The starting design is a 68-residue helical minibinder, and it finds no well-defined position on its target, a nucleotidyltransferase domain-containing protein from Thermoprotei. All structures and binding effects described here are computed, and none has been measured.

Target sequence: MQRRSLNTLKNFLRSRANSLRKRPYLIRKFLNELVCLLGHEATVIVFGGRGSLDTIYSSEPRDLDLMVIVKDNVSKAEELIYNVKPRTLPADIIVLKLDTFNPCKGVLRNMLKKHIIIHDGLGIKSLIDKCVHVI

Starting design: MTLFEEAKRLQSELINSGDDDEIDQELLAELREVMKKMQAQRETYAPYQREMLDQAIRFYRKYLGGLQ

Predicted complex (target, then binder):
Amino acid sequence: MQRRSLNTLKNFLRSRANSLRKRPYLIRKFLNELVCLLGHEATVIVFGGRGSLDTIYSSEPRDLDLMVIVKDNVSKAEELIYNVKPRTLPADIIVLKLDTFNPCKGVLRNMLKKHIIIHDGLGIKSLIDKCVHVI
Amino acid sequence: MTLFEEAKRLQSELINSGDDDEIDQELLAELREVMKKMQAQRETYAPYQREMLDQAIRFYRKYLGGLQ
């Protein structure tokens, strides 16, 4: 029986450390590209663990939780988003249609307890603020 | 309707219809079965479709399926 080499473990740890170092840059680049790509067709929200000003661009090993609200054509938006997402950026991306979006509902309200609206192309910030009290 | 479309419909229904204290267990079971079928066919999917499947599984685990 052969033991796993220390060089294999060292390479794994180095690769992980490098990936975490790049994470703030990858998040900024991805969100900027999304805003340019989606424009006035979408509202882009970071929520969950990165849903505050001091955590959104941290180098911590925390996934990017992203919510994108679109007027229609959810499938097209998903395709566009995943085609520009960096493969090395762990992200949980939820695309929702505006006509059924109700942030006062318990599941959505709970998901949005911590959030930052990156871009409000649909003009729905006040709708969200009425249901979710984040300062 | 494709399995991806069915999964997205179920996910949307769960998000928009449920509340914190009462998640529709029949819809959860349907979504879990759809994701199971999608996982069985994973090797036939394009890379972005596999990533969407992985996202659906993480979403289920994180926000819908934590009540056991």

Each trial makes one or more swaps in the binder and is compared with the baseline, the best design up to that point.

The first trial, Gln55Phe in the binder's third helix, leaves predicted binding unchanged. An aromatic ring replaces a polar amide, but the placement remains too uncertain to assign contacts.

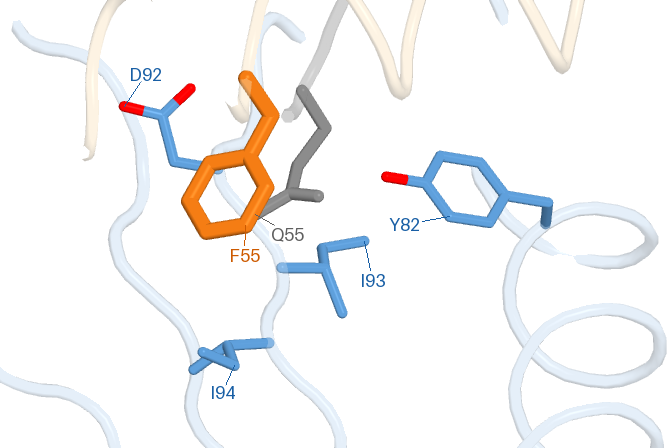
Gln55Phe near target Tyr82, Asp92, Ile93 and Ile94, with the old side chain gray, the new one orange and the target's residues blue. Here and below, any dashes link polar atoms that lie close in one sampled model; a bond that most other predictions lack is treated as absent in the text.

Asp20Trp, in a binder loop, is likewise predicted to be neutral. Trading a negative charge for a large ring system does not settle the binder on the target.

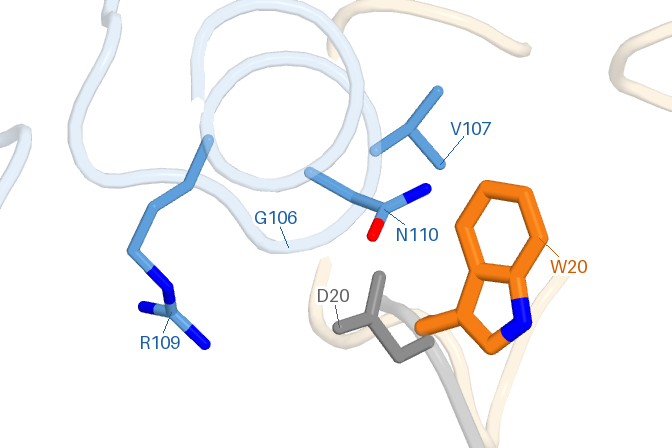
Asp20Trp near target Gly106, Val107, Arg109 and Asn110.

With Ile15Met, in the first helix, predicted affinity stays about the same. The side chain becomes more flexible, and there is still no reliable pose to interpret.

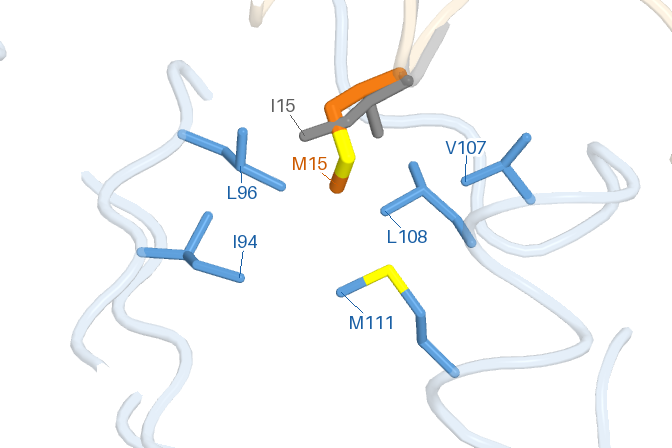
Ile15Met near target Ile94, Leu96, Leu108 and Met111.

Gly18Pro/Glu51Asn/Gln55His is expected to reduce affinity. These swaps stiffen a loop and alter two polar positions in the third helix, but with the placement unresolved, the loss cannot be traced to any one. The starting design remains the baseline.

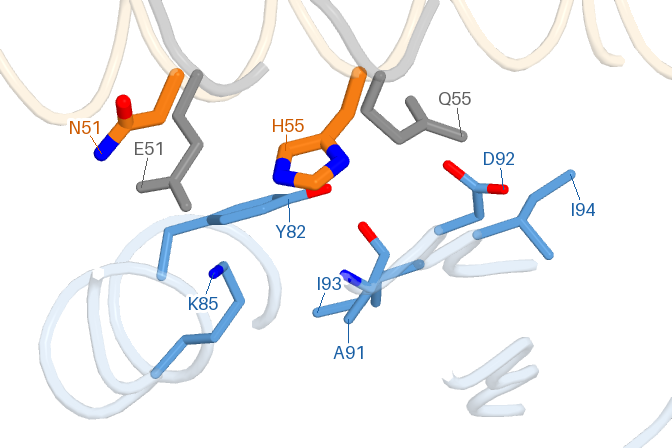
Glu51Asn and Gln55His near target Tyr82, Lys85, Asp92 and Ile93.

Gln55Asn improves predicted binding and becomes the baseline. The binder now has a defined pose, in which Asn55 hydrogen-bonds to target Tyr82 and to the backbone of Ile93, while resting against Asp92 and Ile93 on a target strand. Asparagine is one methylene shorter than glutamine, which suggests that this site needs an amide held close to the helix.

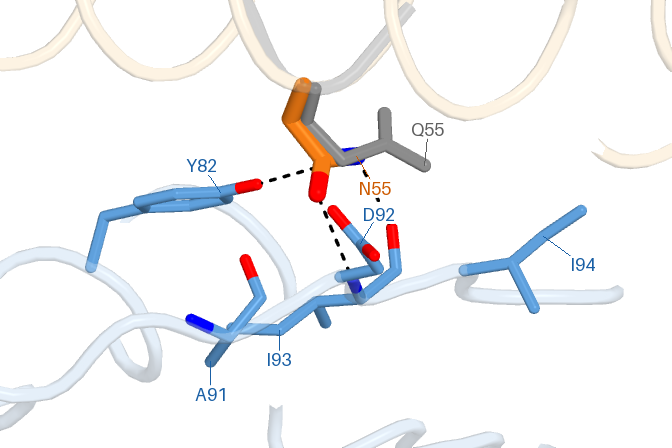
Gln55Asn near target Tyr82, Asp92 and Ile93.

Phe59Ile, one helical turn along, is predicted to be highly advantageous and is carried forward. The phenylalanine lay against target Ile94 and Met111, whereas the isoleucine meets Asp92 and Ile94. Binder Ile15 gains contact with target Leu96 and Met111, although binder Gln11 leaves Ile94 and Asn55 leaves Asp92. The smaller side chain may let both helices settle more closely onto this hydrophobic surface.

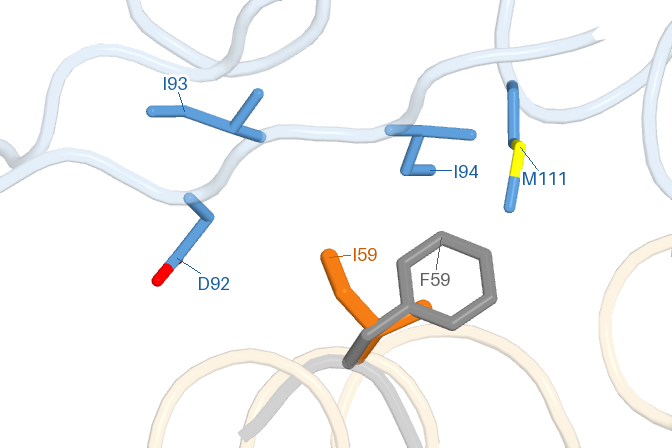
Phe59Ile near target Asp92, Ile94 and Met111.

Asn16Gln is predicted to be tolerated, without benefit. In the first helix, Asn16 hydrogen-bonds to the backbone of Thr100 in a target loop. The longer glutamine bonds to Thr100 and the Phe101 backbone and touches Leu96, which binder Ile15 no longer does. The changes appear to balance, and Asn16 stays.

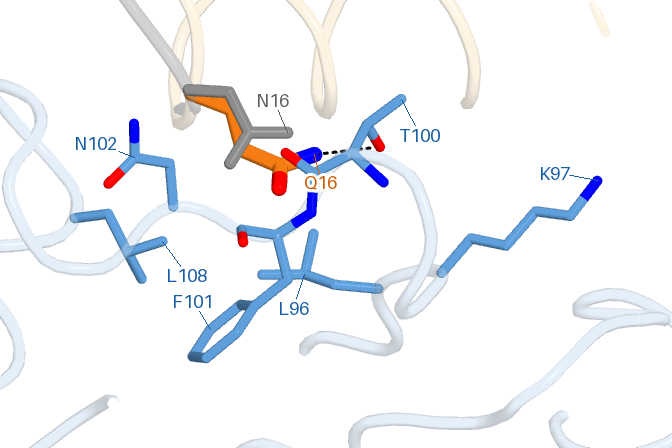
Asn16Gln near target Leu96, Thr100 and Phe101.

Predicted affinity is much lower with Lys62Ala. From the third helix, the lysine forms salt bridges with target Asp65 and Asp92, while alanine makes no lasting contact. These neighbouring carboxylates probably need a positive partner, particularly when the binder partly shields them from water.

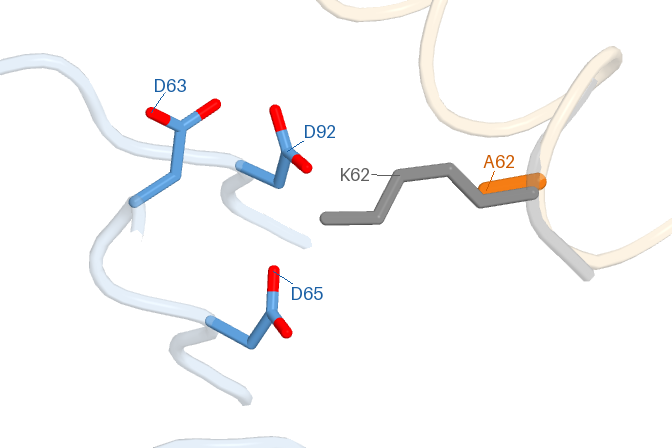
Lys62Ala near target Asp63, Asp65 and Asp92.

At the next binder position, Tyr63Asn reduces predicted binding. The tyrosine lies against target Phe47 and Met111 and hydrogen-bonds to Asp65. Asparagine keeps only the Met111 contact, and binder Ile59 slips off Asp92. A short amide seems a poor substitute for a ring that can cover nonpolar surface.

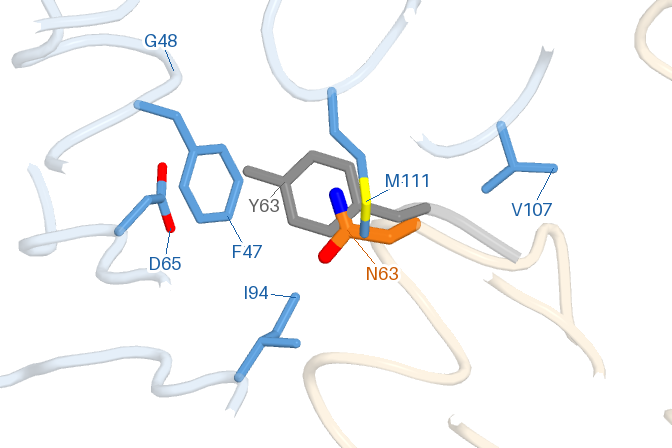
Tyr63Asn near target Phe47, Asp65 and Met111.

Ile15Val/Ile59Val/Lys62Gln is predicted to be severely damaging. Val15 keeps target Leu96 and Leu108 and adds Val107, but loses Ile94, Met111 and a backbone hydrogen bond to Leu108. Val59 retains only Ile94, and neutral Gln62 merely grazes the two aspartates that lysine paired with. Losing that charge is a plausible cause, given the alanine result, but the smaller valines may also contribute.

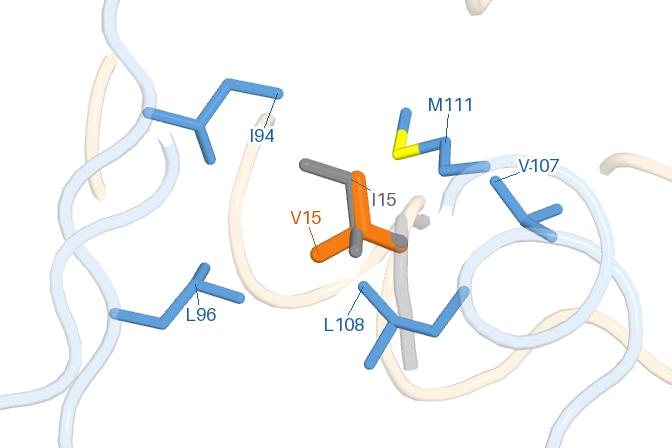
Ile15Val near target Ile94, Leu96, Val107, Leu108 and Met111.

Leu64Val, in the third helix, is expected to reduce affinity sharply. The leucine only brushes target Val107, and valine has no persistent contact. Binder Tyr48 gains target Glu79 as Ile59 loses Asp92. Such small shifts do not explain so large a loss, though valine's low helix propensity might disturb the binder itself.

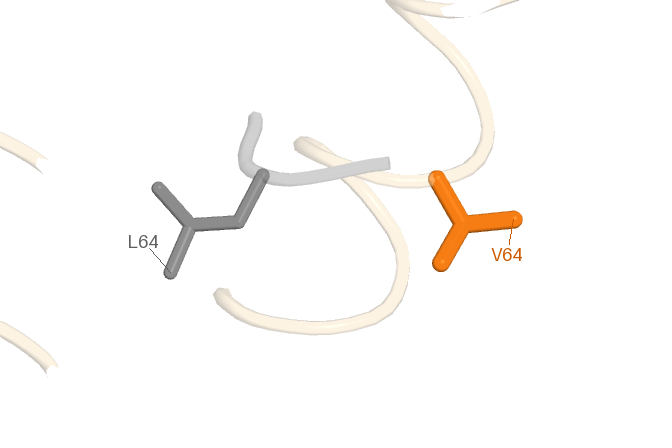
Leu64Val, with the old binder laid onto the new pose and no target residue close enough to be drawn.

With Arg58Tyr, also in the third helix, predicted binding is greatly reduced. Arginine forms a salt bridge with target Asp92 and a hydrogen bond to the Ala91 backbone, whereas tyrosine simply leans on Asp92. Binder Asn55 regains contact with that aspartate, but Ile59 loses its contact and Lys62 its salt bridge there. The arginine thus appears to support a wider polar network.

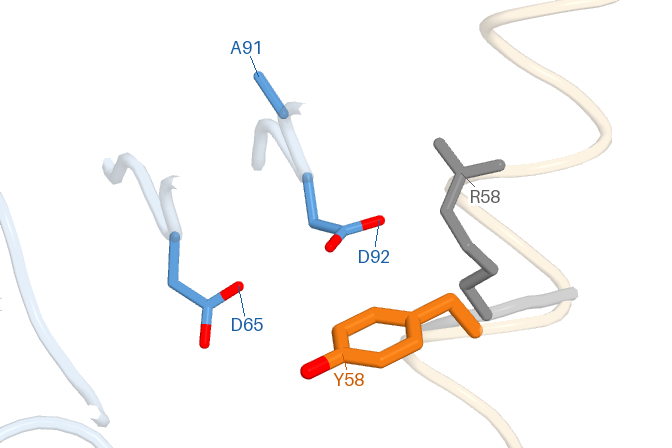
Arg58Tyr near target Asp65, Ala91 and Asp92.

Lys62Arg leaves predicted affinity essentially unchanged, so lysine stays. The arginine keeps the salt bridge to target Asp92 and exchanges Asp65 for Asp63. Together with the neutral replacements, this suggests that positive charge matters more here than the exact side chain.

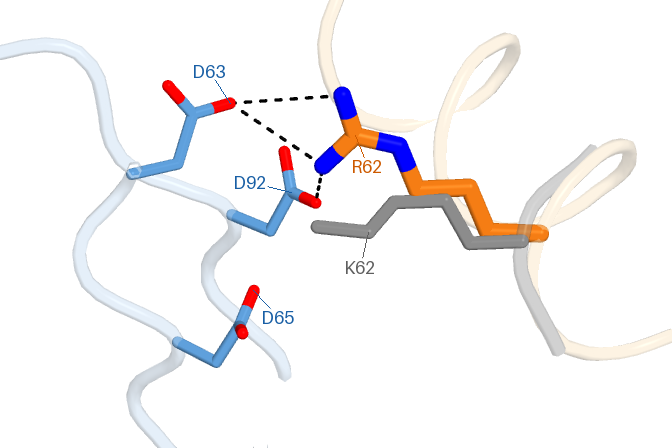
Lys62Arg near target Asp63, Asp65 and Asp92.

Ile15Leu is expected to enhance affinity and joins the baseline. Leucine still nestles against target Ile94, Leu108 and Met111 but gives up Leu96, while neighbouring binder Asn16 gains a hydrogen bond to the target's Asn102 backbone. Because the packing is no more extensive, the benefit may come from a better-fitting shape or from leucine's greater preference for helices.

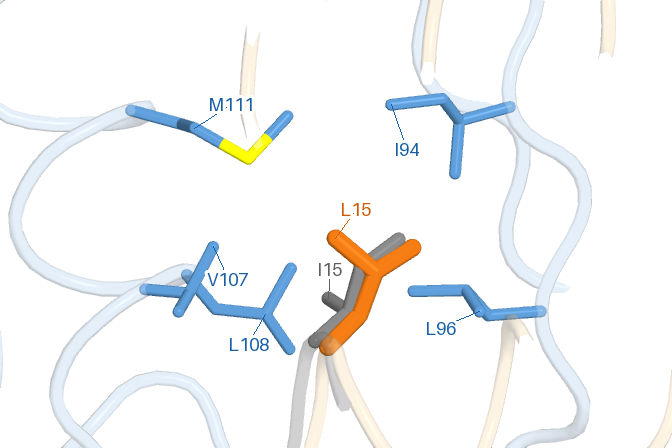
Ile15Leu near target Ile94, Leu96, Leu108 and Met111.

Predicted affinity is higher with Lys8Asn/Ala56Tyr/Leu64Phe, and all three swaps are kept. In the first helix, Asn8 preserves the lysine's contact with target Val74 and its hydrogen bond to the Val95 backbone, but loses the salt bridge to Glu78. That glutamate now hydrogen-bonds to binder Tyr56, where alanine had no regular partner. Phe64, like leucine, only skims target Val107.

Elsewhere, binder Glu5 and Asn16 gain hydrogen bonds to target Ser75 and the Thr100 backbone, respectively, and binder Glu51 meets target Lys85. Binder Tyr63 loses target Phe47 and Asp65. No swap was tested alone, so the gain belongs to the combination.

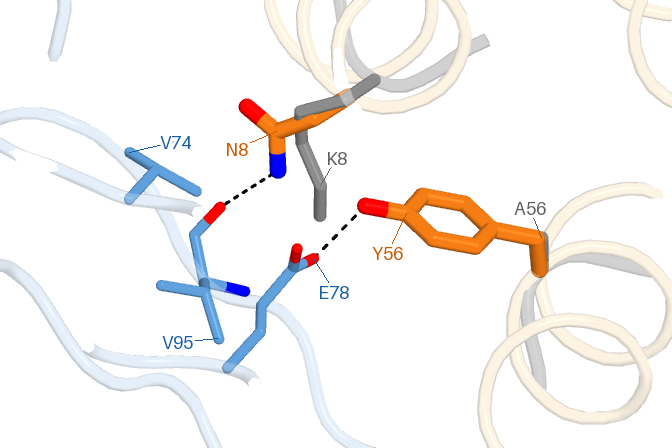
Lys8Asn and Ala56Tyr near target Val74, Glu78 and Val95.

Ile59Phe, which restores the original residue, lowers predicted affinity. The ring adds target Asp92 to the Ile94 contact, while binder Asn8 gains a hydrogen bond to Glu78 and Leu15 reaches Leu96. However, binder Glu5 and Tyr56 lose their hydrogen bonds to Ser75 and Glu78, and Asn55 no longer packs against Ile93. As in the earlier comparison, the bulkier residue seems to hinder the seating of the helices, and isoleucine is retained.

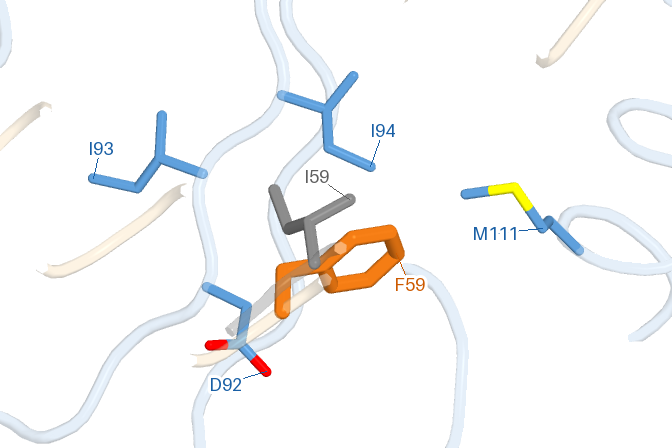
Ile59Phe near target Asp92, Ile94 and Met111.

The best design overall is Lys8Asn/Ile15Leu/Gln55Asn/Ala56Tyr/Phe59Ile/Leu64Phe. Its predicted binding is greatly improved over the start, and its modelled interface is well defined.

Final design: MTLFEEANRLQSELLNSGDDDEIDQELLAELREVMKKMQAQRETYAPYQREMLDNYIRIYRKYFGGLQ

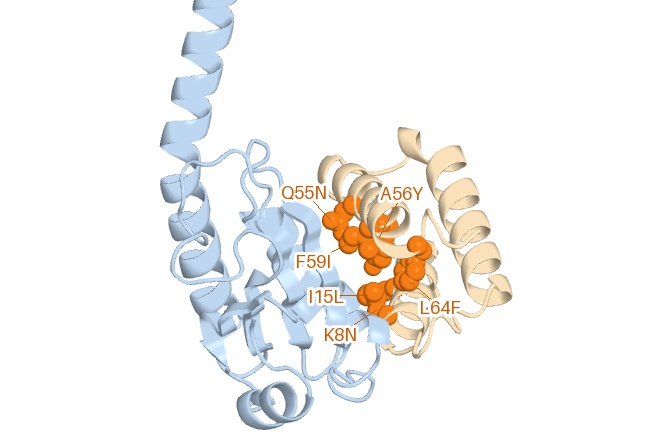
The whole final complex, with the target pale blue, the binder pale orange and the side chains that differ from the start as orange spheres.

For this target, the predictions favor a binder that covers the hydrophobic surface of Ile94, Leu108 and Met111 with medium-sized aliphatic side chains, leucine at binder position 15 and isoleucine at 59, with tyrosine alongside at 63. They favor a short amide at 55, able to bond to target Tyr82 and the Ile93 backbone. The acidic patch around target Asp92 calls for positive charge, supplied by arginine at 58 and lysine or arginine at 62. At the margins, either amide suits position 16, while Asn8, Tyr56 and Phe64 are supported only as a set.

The predictions disfavor removing either positive charge, placing phenylalanine at 59, shortening 63 to asparagine, or putting valine at 64, even though that position lies almost outside the interface.